# Nanobody mutations against N5-carboxyaminoimidazole ribonucleotide mutase

How does a nanobody grip a surface where charged side chains, which favor water, lie among greasy ones and the exposed backbone of a strand? This site on bacterial N5-carboxyaminoimidazole ribonucleotide mutase poses that problem.

Target sequence: MSEPTVGIIMGSDSDWPVMGEAAAALEEFDVPFEARVVSAHRMPHEMIEYGESAAARGIRVIIAGAGGAAHLPGMVASVTTLPVIGVPVPLKYLDGMDSLLSIVQMPAGVPVATVSIGGARNAGLLAVRMLASGDAELTEKMAKFQRELRDAARAKNDRLQRES

Starting nanobody: EVQLVESGGGVVQPGGSLRLSCAASGFNVGTSGVYWYRQAAGIERELIASILSDGEIDYVDSVKGRFTISRDNSENTMYLQMNSLRAEDTGLYYCAAFADTPNYTATFYWGQGTLVTVSS

Predicted structure:
């Protein structure tokens, strides 16, 4: 069993349909990960413990998703030395704007690298890039991924220009 | 110890039905988010059905109206009823759940997968 290098955390299992896209991106690159719900009603000590212990457990990047008054990414960022990628999870009423503003408006000294509302796939891809800076194999996998994106875009353009 | 064990996969003709079961141990399926995924050959696993911890149920468009996710809390088991099966439904079907651990975190666990083959 591979030791996880990326930790995906969220405040509720209701966030998993969004946050699971980060897991899918990590799987595409064979990056081992763990996914956990760190429930606010159960977990203030356990959230702190997660953030403080993650590096010692081999985690290199934390991806934290939260909706609404989305405190989890900022709170974990305040107790870890690891990079934290924040994913604003969309909610029914504000389409995730409250989630986004709660995460991106962190005070000086406590950074969260925030992706778009619902942007968990890009959070996974960004975590791969962070790991790749010291890993030539992951760098080549990412370069291959970028070539495949370019090829797919060219194929879509070719189809649009044909009459059919 | 947390375990998820799928059963009920098999070979079925197009238009047929199968019921998949996922027996859970080590946690309470009734208070957890529970999910079904499928994986066709050469494709990444996709989420197809979910029951969230608050009871909200959702499906991907390709299975709406044909598949039904449910759970039986007295048996600690969740189910996927699959009707009107098509060839493109062929694949490995995984159950998954967030299960509480001794540390009061809920950790995501996978089942082992059960194979569904739809062919004439």
């Amino acid at each position: 069993m591979s030791e996880p290098t990326v930790g995906i955390i969220m405040g509720s299992d209701s966030d998993w349909p969004v946050m699971g896209e980060a897991a899918a991106a990590l799987e595409e690159f064979d990056v081992p990960f763990e996914a956990r719900v760190v429930s606010a009603h159960r977990m203030p000590h356990e959230m702190i413990e997660y953030g403080e212990s993650a590096a010692a457990r081999g985690i290199r990047v934390i991806i934290a998703g939260a909706g609404g008054a989305a405190h989890l990414p900022g709170m974990v960022a305040s107790v870890t030395t690891l990079p934290v990628i924040g994913v604003p999870v969309p909610l029914k009423y504000l389409d995730g704007m409250d989630s986004l503003l709660s995460i991106v408006q962190m005070p000086a000294g406590v950074p969260v690298a925030t992706v778009s509302i619902g942007g968990a796939r890009n959070a996974g891809l960004l975590a791969v890039r962070m790991l790749a800076s010291g890993d030539a194999e992951l760098t080549e996998k990412m370069a291959k991924f970028q070539r495949e994106l370019r090829d797919a875009a060219r194929a879509k353009n070719d189809r649009l220009q044909r009459e059919s | 110890e947390v375990q998820l064990v799928e059963s009920g996969g098999g070979v079925v003709q197009p238009g047929g039905s199968l019921r998949l079961s996922c027996a859970a141990s080590g946690f309470n399926v009734g208070t957890s988010g529970v999910y079904w995924y499928r994986q066709a050959a050469g494709i990444e696993r996709e989420l197809i059905a979910s029951i969230l911890s608050d009871g909200e149920i959702d499906y991907v468009d390709s299975v709406k109206g044909r598949f039904t996710i449910s759970r039986d809390n007295s048996e600690n088991t969740m189910y996927l009823q699959m009707n009107s099966l098509r060839a493109e439904d062929t694949g490995l079907y995984y159950c998954a759940a967030f299960a509480d651990t001794p540390n009061y975190t809920a950790t995501f666990y996978w089942g082992q997968g059960t194979l569904v083959t739809v062919s004439s």

All structures and binding outcomes here are computed, not measured. Each mutant is built on the incumbent, the best design so far. Mutations are always in the binder, and target residues are identified as such.

## L52→H

Does the L52→H mutant bind more tightly than the incumbent?

Prediction: No; binding is weaker. L52 in CDR2 rests against target S14, and the mutant has no reliable pose. A polar ring probably fits here less well than an aliphatic chain.

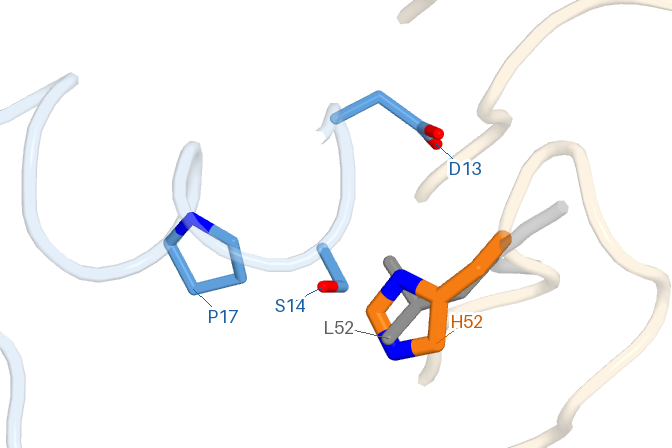
L52→H near target D13, S14 and P17, with the old side chain gray, the new one orange and target residues blue. Dashes in these pictures mark polar contacts in a single prediction; a bond that most other predictions lack is treated as absent in the text.

## G33→Y and S53→R

Would adopting G33→Y with S53→R improve the binder?

Prediction: No, a large setback. G33 in CDR1 and S53 in CDR2 hydrogen-bond to target D13 through their backbones, and the serine hydroxyl adds another bond. The mutant cannot be placed with confidence; either bulky replacement might crowd that aspartate.

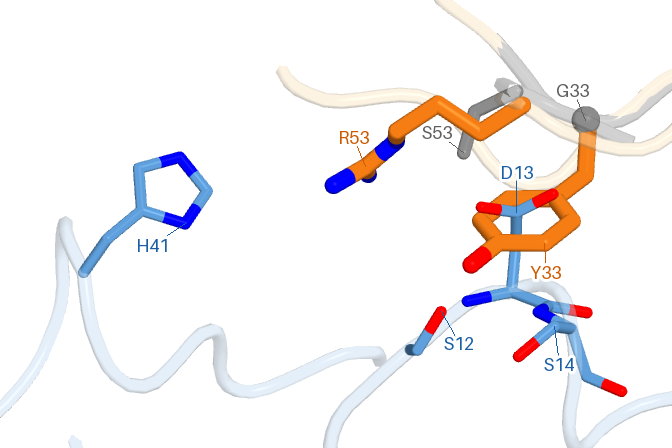
G33→Y and S53→R overlaid on the incumbent's pose, with target S12, D13, S14 and H41.

## S32→R and Y35→G

Does S32→R with Y35→G raise, lower or preserve binding?

Prediction: It lowers it. In CDR1, S32 only grazes target D13, whereas Y35 hydrogen-bonds to that residue's backbone and leans on target W16. Losing the tyrosine is the likelier cause, though the mutations are not separated and the new pose is uncertain.

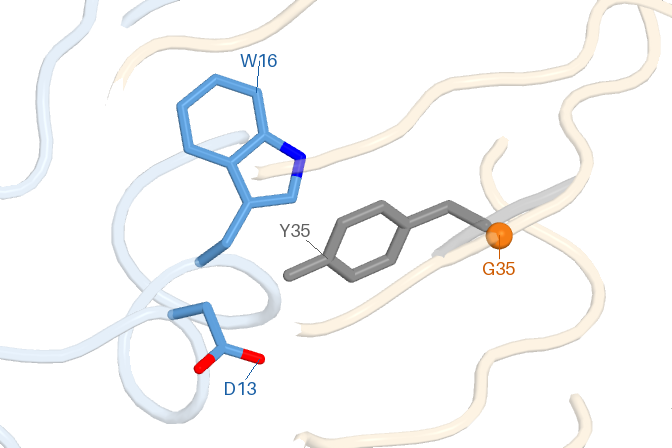
Y35→G overlaid on the incumbent's pose, with target D13 and W16.

## Y104→F and F108→L

Do Y104→F and F108→L tighten binding?

Prediction: No, it is essentially unchanged. Both CDR3 positions keep their partners: F104 lies against target M43 and E46, while L108 meets target W16 and A35, retaining the backbone hydrogen bond to the latter. Leucine appears to supply enough nonpolar surface.

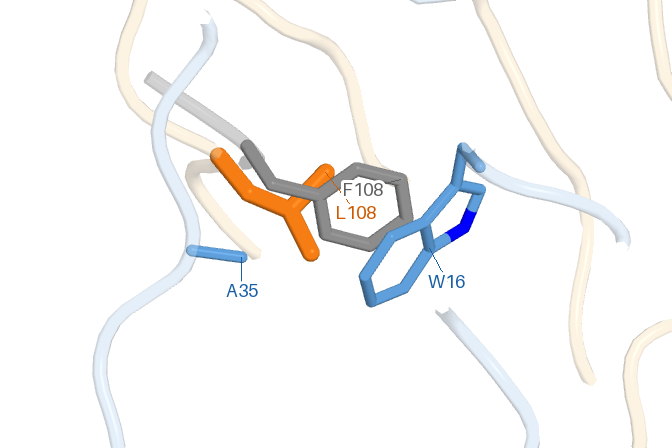
F108→L beside target W16 and A35.

## S53→N and F98→L

Would S53→N with F98→L improve on the incumbent?

Prediction: No, a severe setback. S53 bonds to target D13, and F98 in CDR3 nestles among target M10, D13, W16, R36 and V37. No dependable pose emerges, so disturbed hydrogen bonding, poorer filling or both could be responsible.

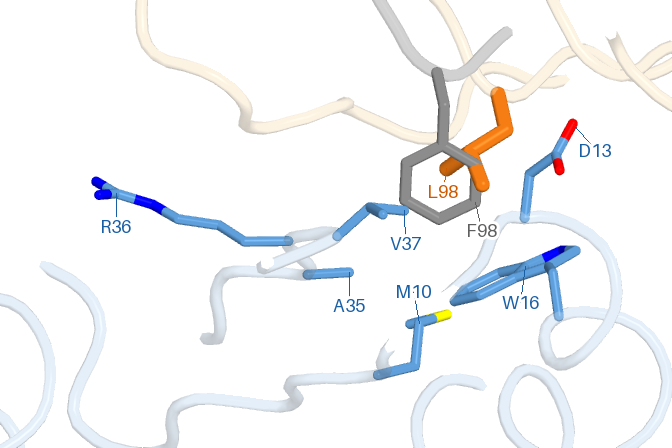
F98→L among target M10, D13, W16, A35, R36 and V37.

## G33→K and F108→L

What do G33→K and F108→L do to binding?

Prediction: They lower it sharply. The backbone bonds from G33 to target D13 and from F108 to target A35 can no longer be traced with confidence. Since L108 is tolerated alongside F104, suspicion falls on lysine, perhaps too long despite a charge that complements aspartate.

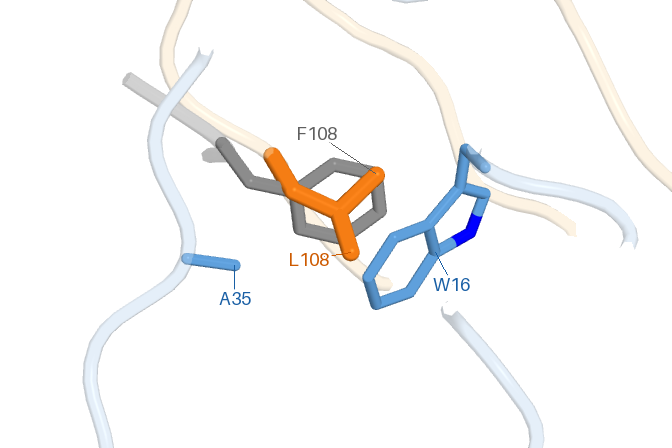
F108→L with target W16 and A35.

## F98→M and N103→G

Does the mutant with F98→M and N103→G bind more tightly?

Prediction: No, it binds about equally. M98 keeps the phenylalanine's contacts except target R36, suggesting that its flexible chain adapts to the same space. Further along CDR3, G103 gives up only faint contact with target M43 and E46.

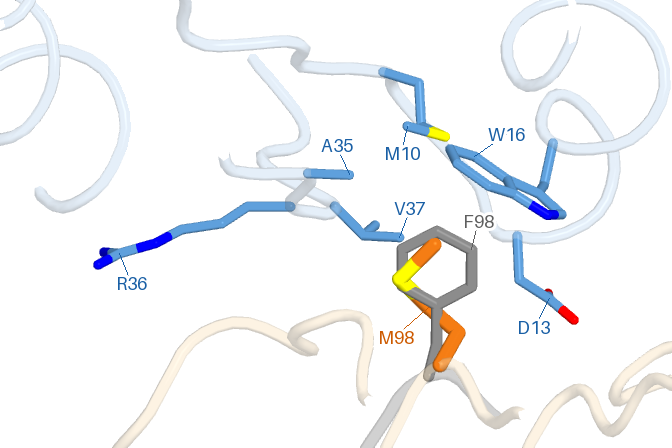
F98→M among target M10, D13, W16, A35, R36 and V37.

## G33→A and N103→L

Would switching to G33→A and N103→L help?

Prediction: No, it is a lateral change. A33 rests against target D13 in place of glycine's backbone hydrogen bond, so a methyl group seems to fit. L103 loses asparagine's glancing contacts and finds no lasting partner.

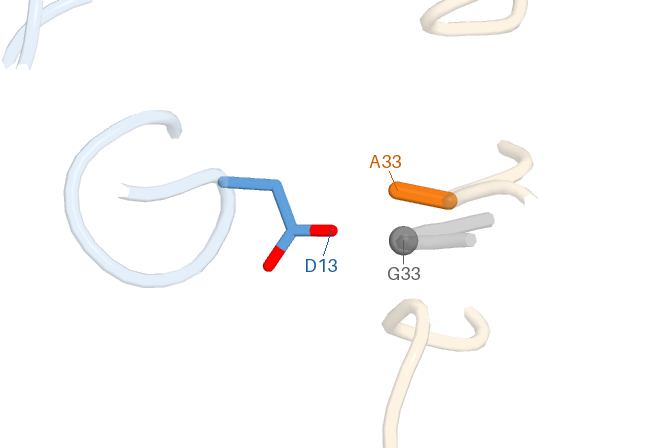
G33→A beside target D13.

## S53→K and A106→N

Does S53→K with A106→N raise, lower or preserve binding?

Prediction: It lowers it. S53 holds target D13, while A106 in CDR3 sits against target V37 and pairs with its backbone. The mutant's placement is unresolved. Lysine removes a bonding hydroxyl and asparagine may crowd the strand; either could matter.

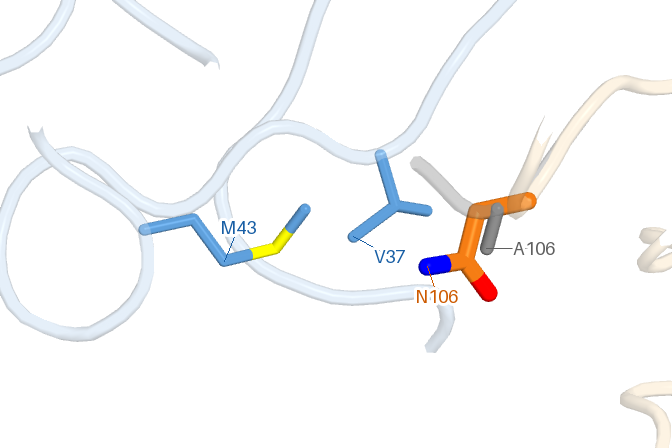
A106→N near target V37 and M43.

## F98→G

Does F98→G give tighter binding than the incumbent?

Prediction: No; binding is far weaker. Glycine removes the ring lying among target M10, D13, W16, R36 and V37, and no trustworthy pose remains. With methionine tolerated, the need seems to be for well-fitting nonpolar bulk, not necessarily aromatic.

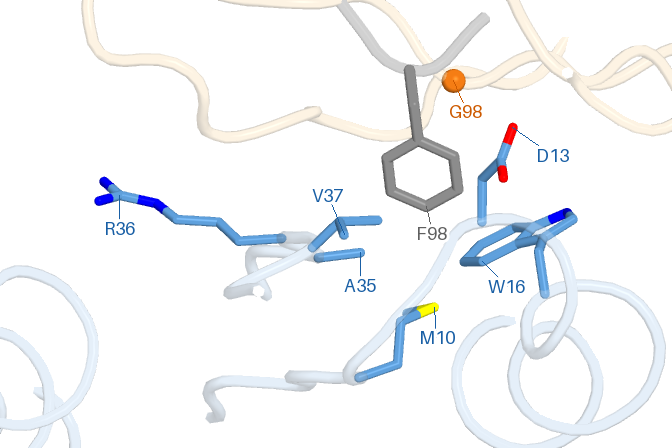
F98→G among target M10, D13, W16, A35, R36 and V37.

## Y104→F

Would Y104→F alone be an improvement?

Prediction: No, a sideways step. The ring still meets target E46, though no longer target M43, and the hydroxyl appears dispensable in this background.

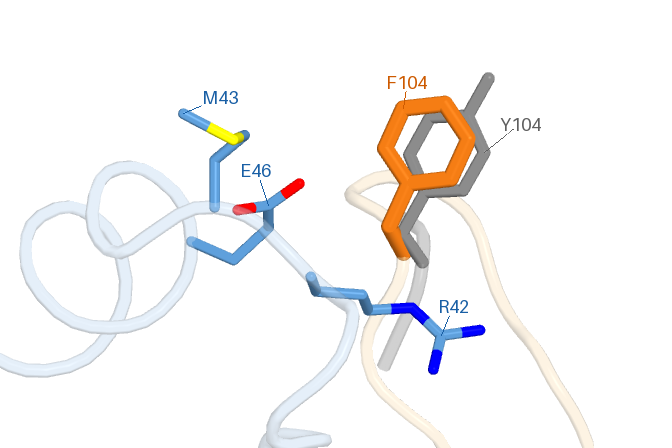
Y104→F near target R42, M43 and E46.

## N103→Y and F108→L

How do N103→Y and F108→L affect binding?

Prediction: They preserve it. Where N103 brushes target M43 and E46, Y103 brushes only the glutamate. L108 again maintains the contacts with target W16 and A35. The starting design remains the incumbent.

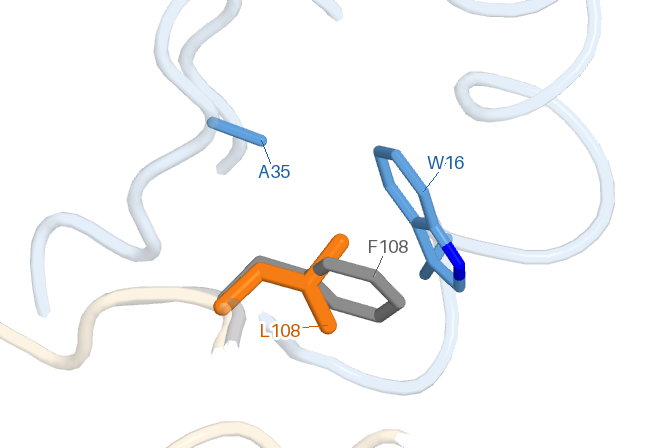
F108→L next to target W16 and A35.

## T107→L

Does the T107→L mutant bind more tightly?

Prediction: Yes, it does. T107 in CDR3 hardly reaches target A35 and R36, but leucine lies against target E34 and R36, plausibly covering the hydrocarbon stems of these charged side chains. Binder T105 also gains packing and a hydrogen bond with target R36. This mutant becomes the incumbent.

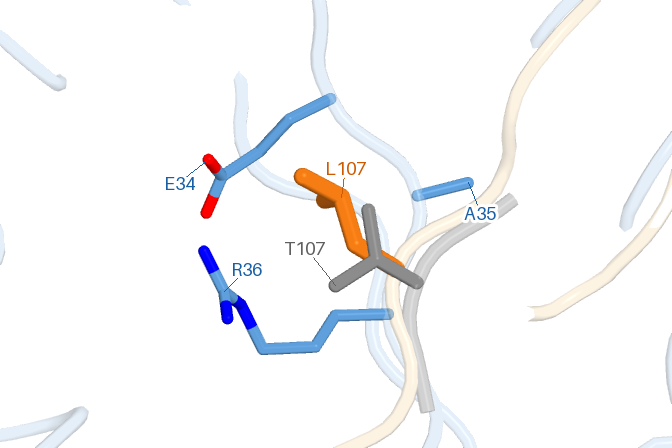
T107→L beside target E34, A35 and R36.

## E56→D and F108→L

Would adding E56→D and F108→L improve the new incumbent?

Prediction: Yes, an improvement. Position 56 in CDR2 has no stable target contact before or after, L108 reproduces the phenylalanine's contacts, and binder T105 loses its packing against target R36. The contacts do not explain the gain. Both mutations are carried forward.

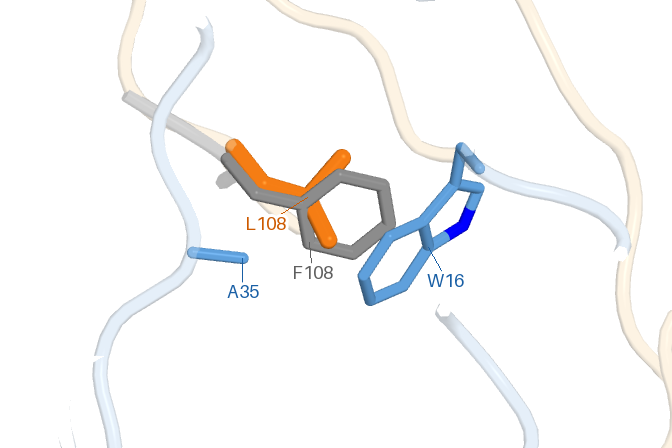
F108→L alongside target W16 and A35.

## G33→K and L107→F

Does G33→K with L107→F raise, lower or preserve binding?

Prediction: It lowers it greatly. In this incumbent, G33 skims target D13 and L107 covers target E34 and R36; the mutant has no convincing pose. Every mutant with a large residue at 33 fares badly, which suggests crowding, although F107 may contribute.

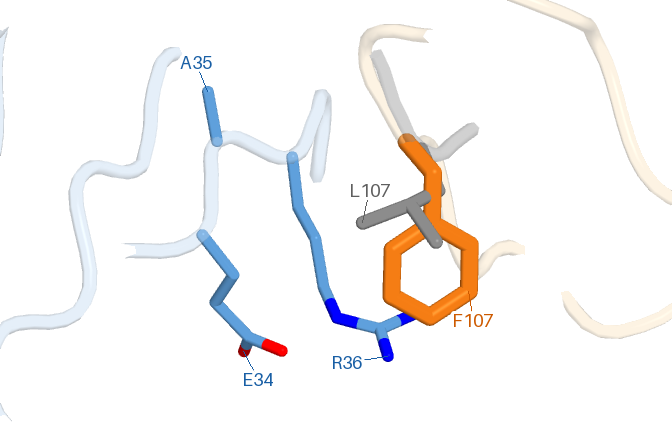
L107→F overlaid on the incumbent's pose, with target E34, A35 and R36.

## L52→V and T105→G

Do L52→V and T105→G tighten binding?

Prediction: Yes, binding is tighter. V52 keeps leucine's contact with target S14 and adds target D13. G105 surrenders threonine's hydrogen bond to target R36 and its packing against target V38 and E46, leaving only light touches. However, binder T101 and the N103 backbone now bond to target R36, and G33 regains its bond to target D13. Glycine may let CDR3 resettle, but neither mutation can be credited alone. Both are kept.

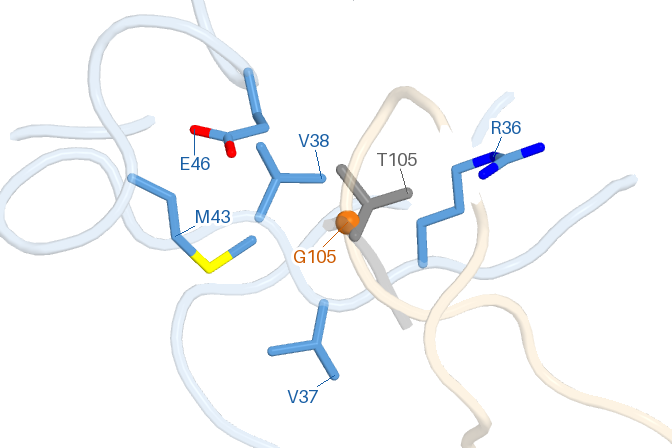
T105→G near target R36, V37, V38, M43 and E46.

## What does this target want from a binder?

The best design carries L52→V, E56→D, T105→G, T107→L and F108→L. It is predicted to bind far better than the start, with a confidently modelled interface.

Final sequence: EVQLVESGGGVVQPGGSLRLSCAASGFNVGTSGVYWYRQAAGIERELIASIVSDGDIDYVDSVKGRFTISRDNSENTMYLQMNSLRAEDTGLYYCAAFADTPNYGALLYWGQGTLVTVSS

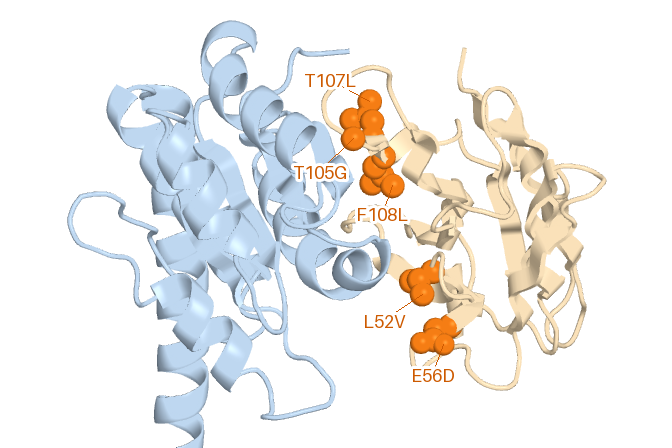
The final complex, with the target pale blue, the binder pale orange and side chains that differ from the start as orange spheres.

Around target D13, the predictions favor compact binder residues: glycine or alanine at 33, serine at 53 and an aliphatic side chain at 52. Around target W16, they favor Y35, phenylalanine or methionine at 98, and leucine or phenylalanine at 108. Framework residues Y37, R45 and L47, never varied, respectively hydrogen-bond to target W16, form a salt bridge with target E27 and touch target P17.

Along the target strand, the models favor backbone pairing from binder 106 and 108, with leucine between them. Binder 103 tolerates varied side chains. Binder Y104 ends up hydrogen-bonded to target R36 and S53, so its earlier tolerance of phenylalanine may not persist.

The predictions argue against histidine at 52 and glycine at 98 and, from paired mutations only, against bulk at 33, replacing serine at 53 or stripping the ring from 35.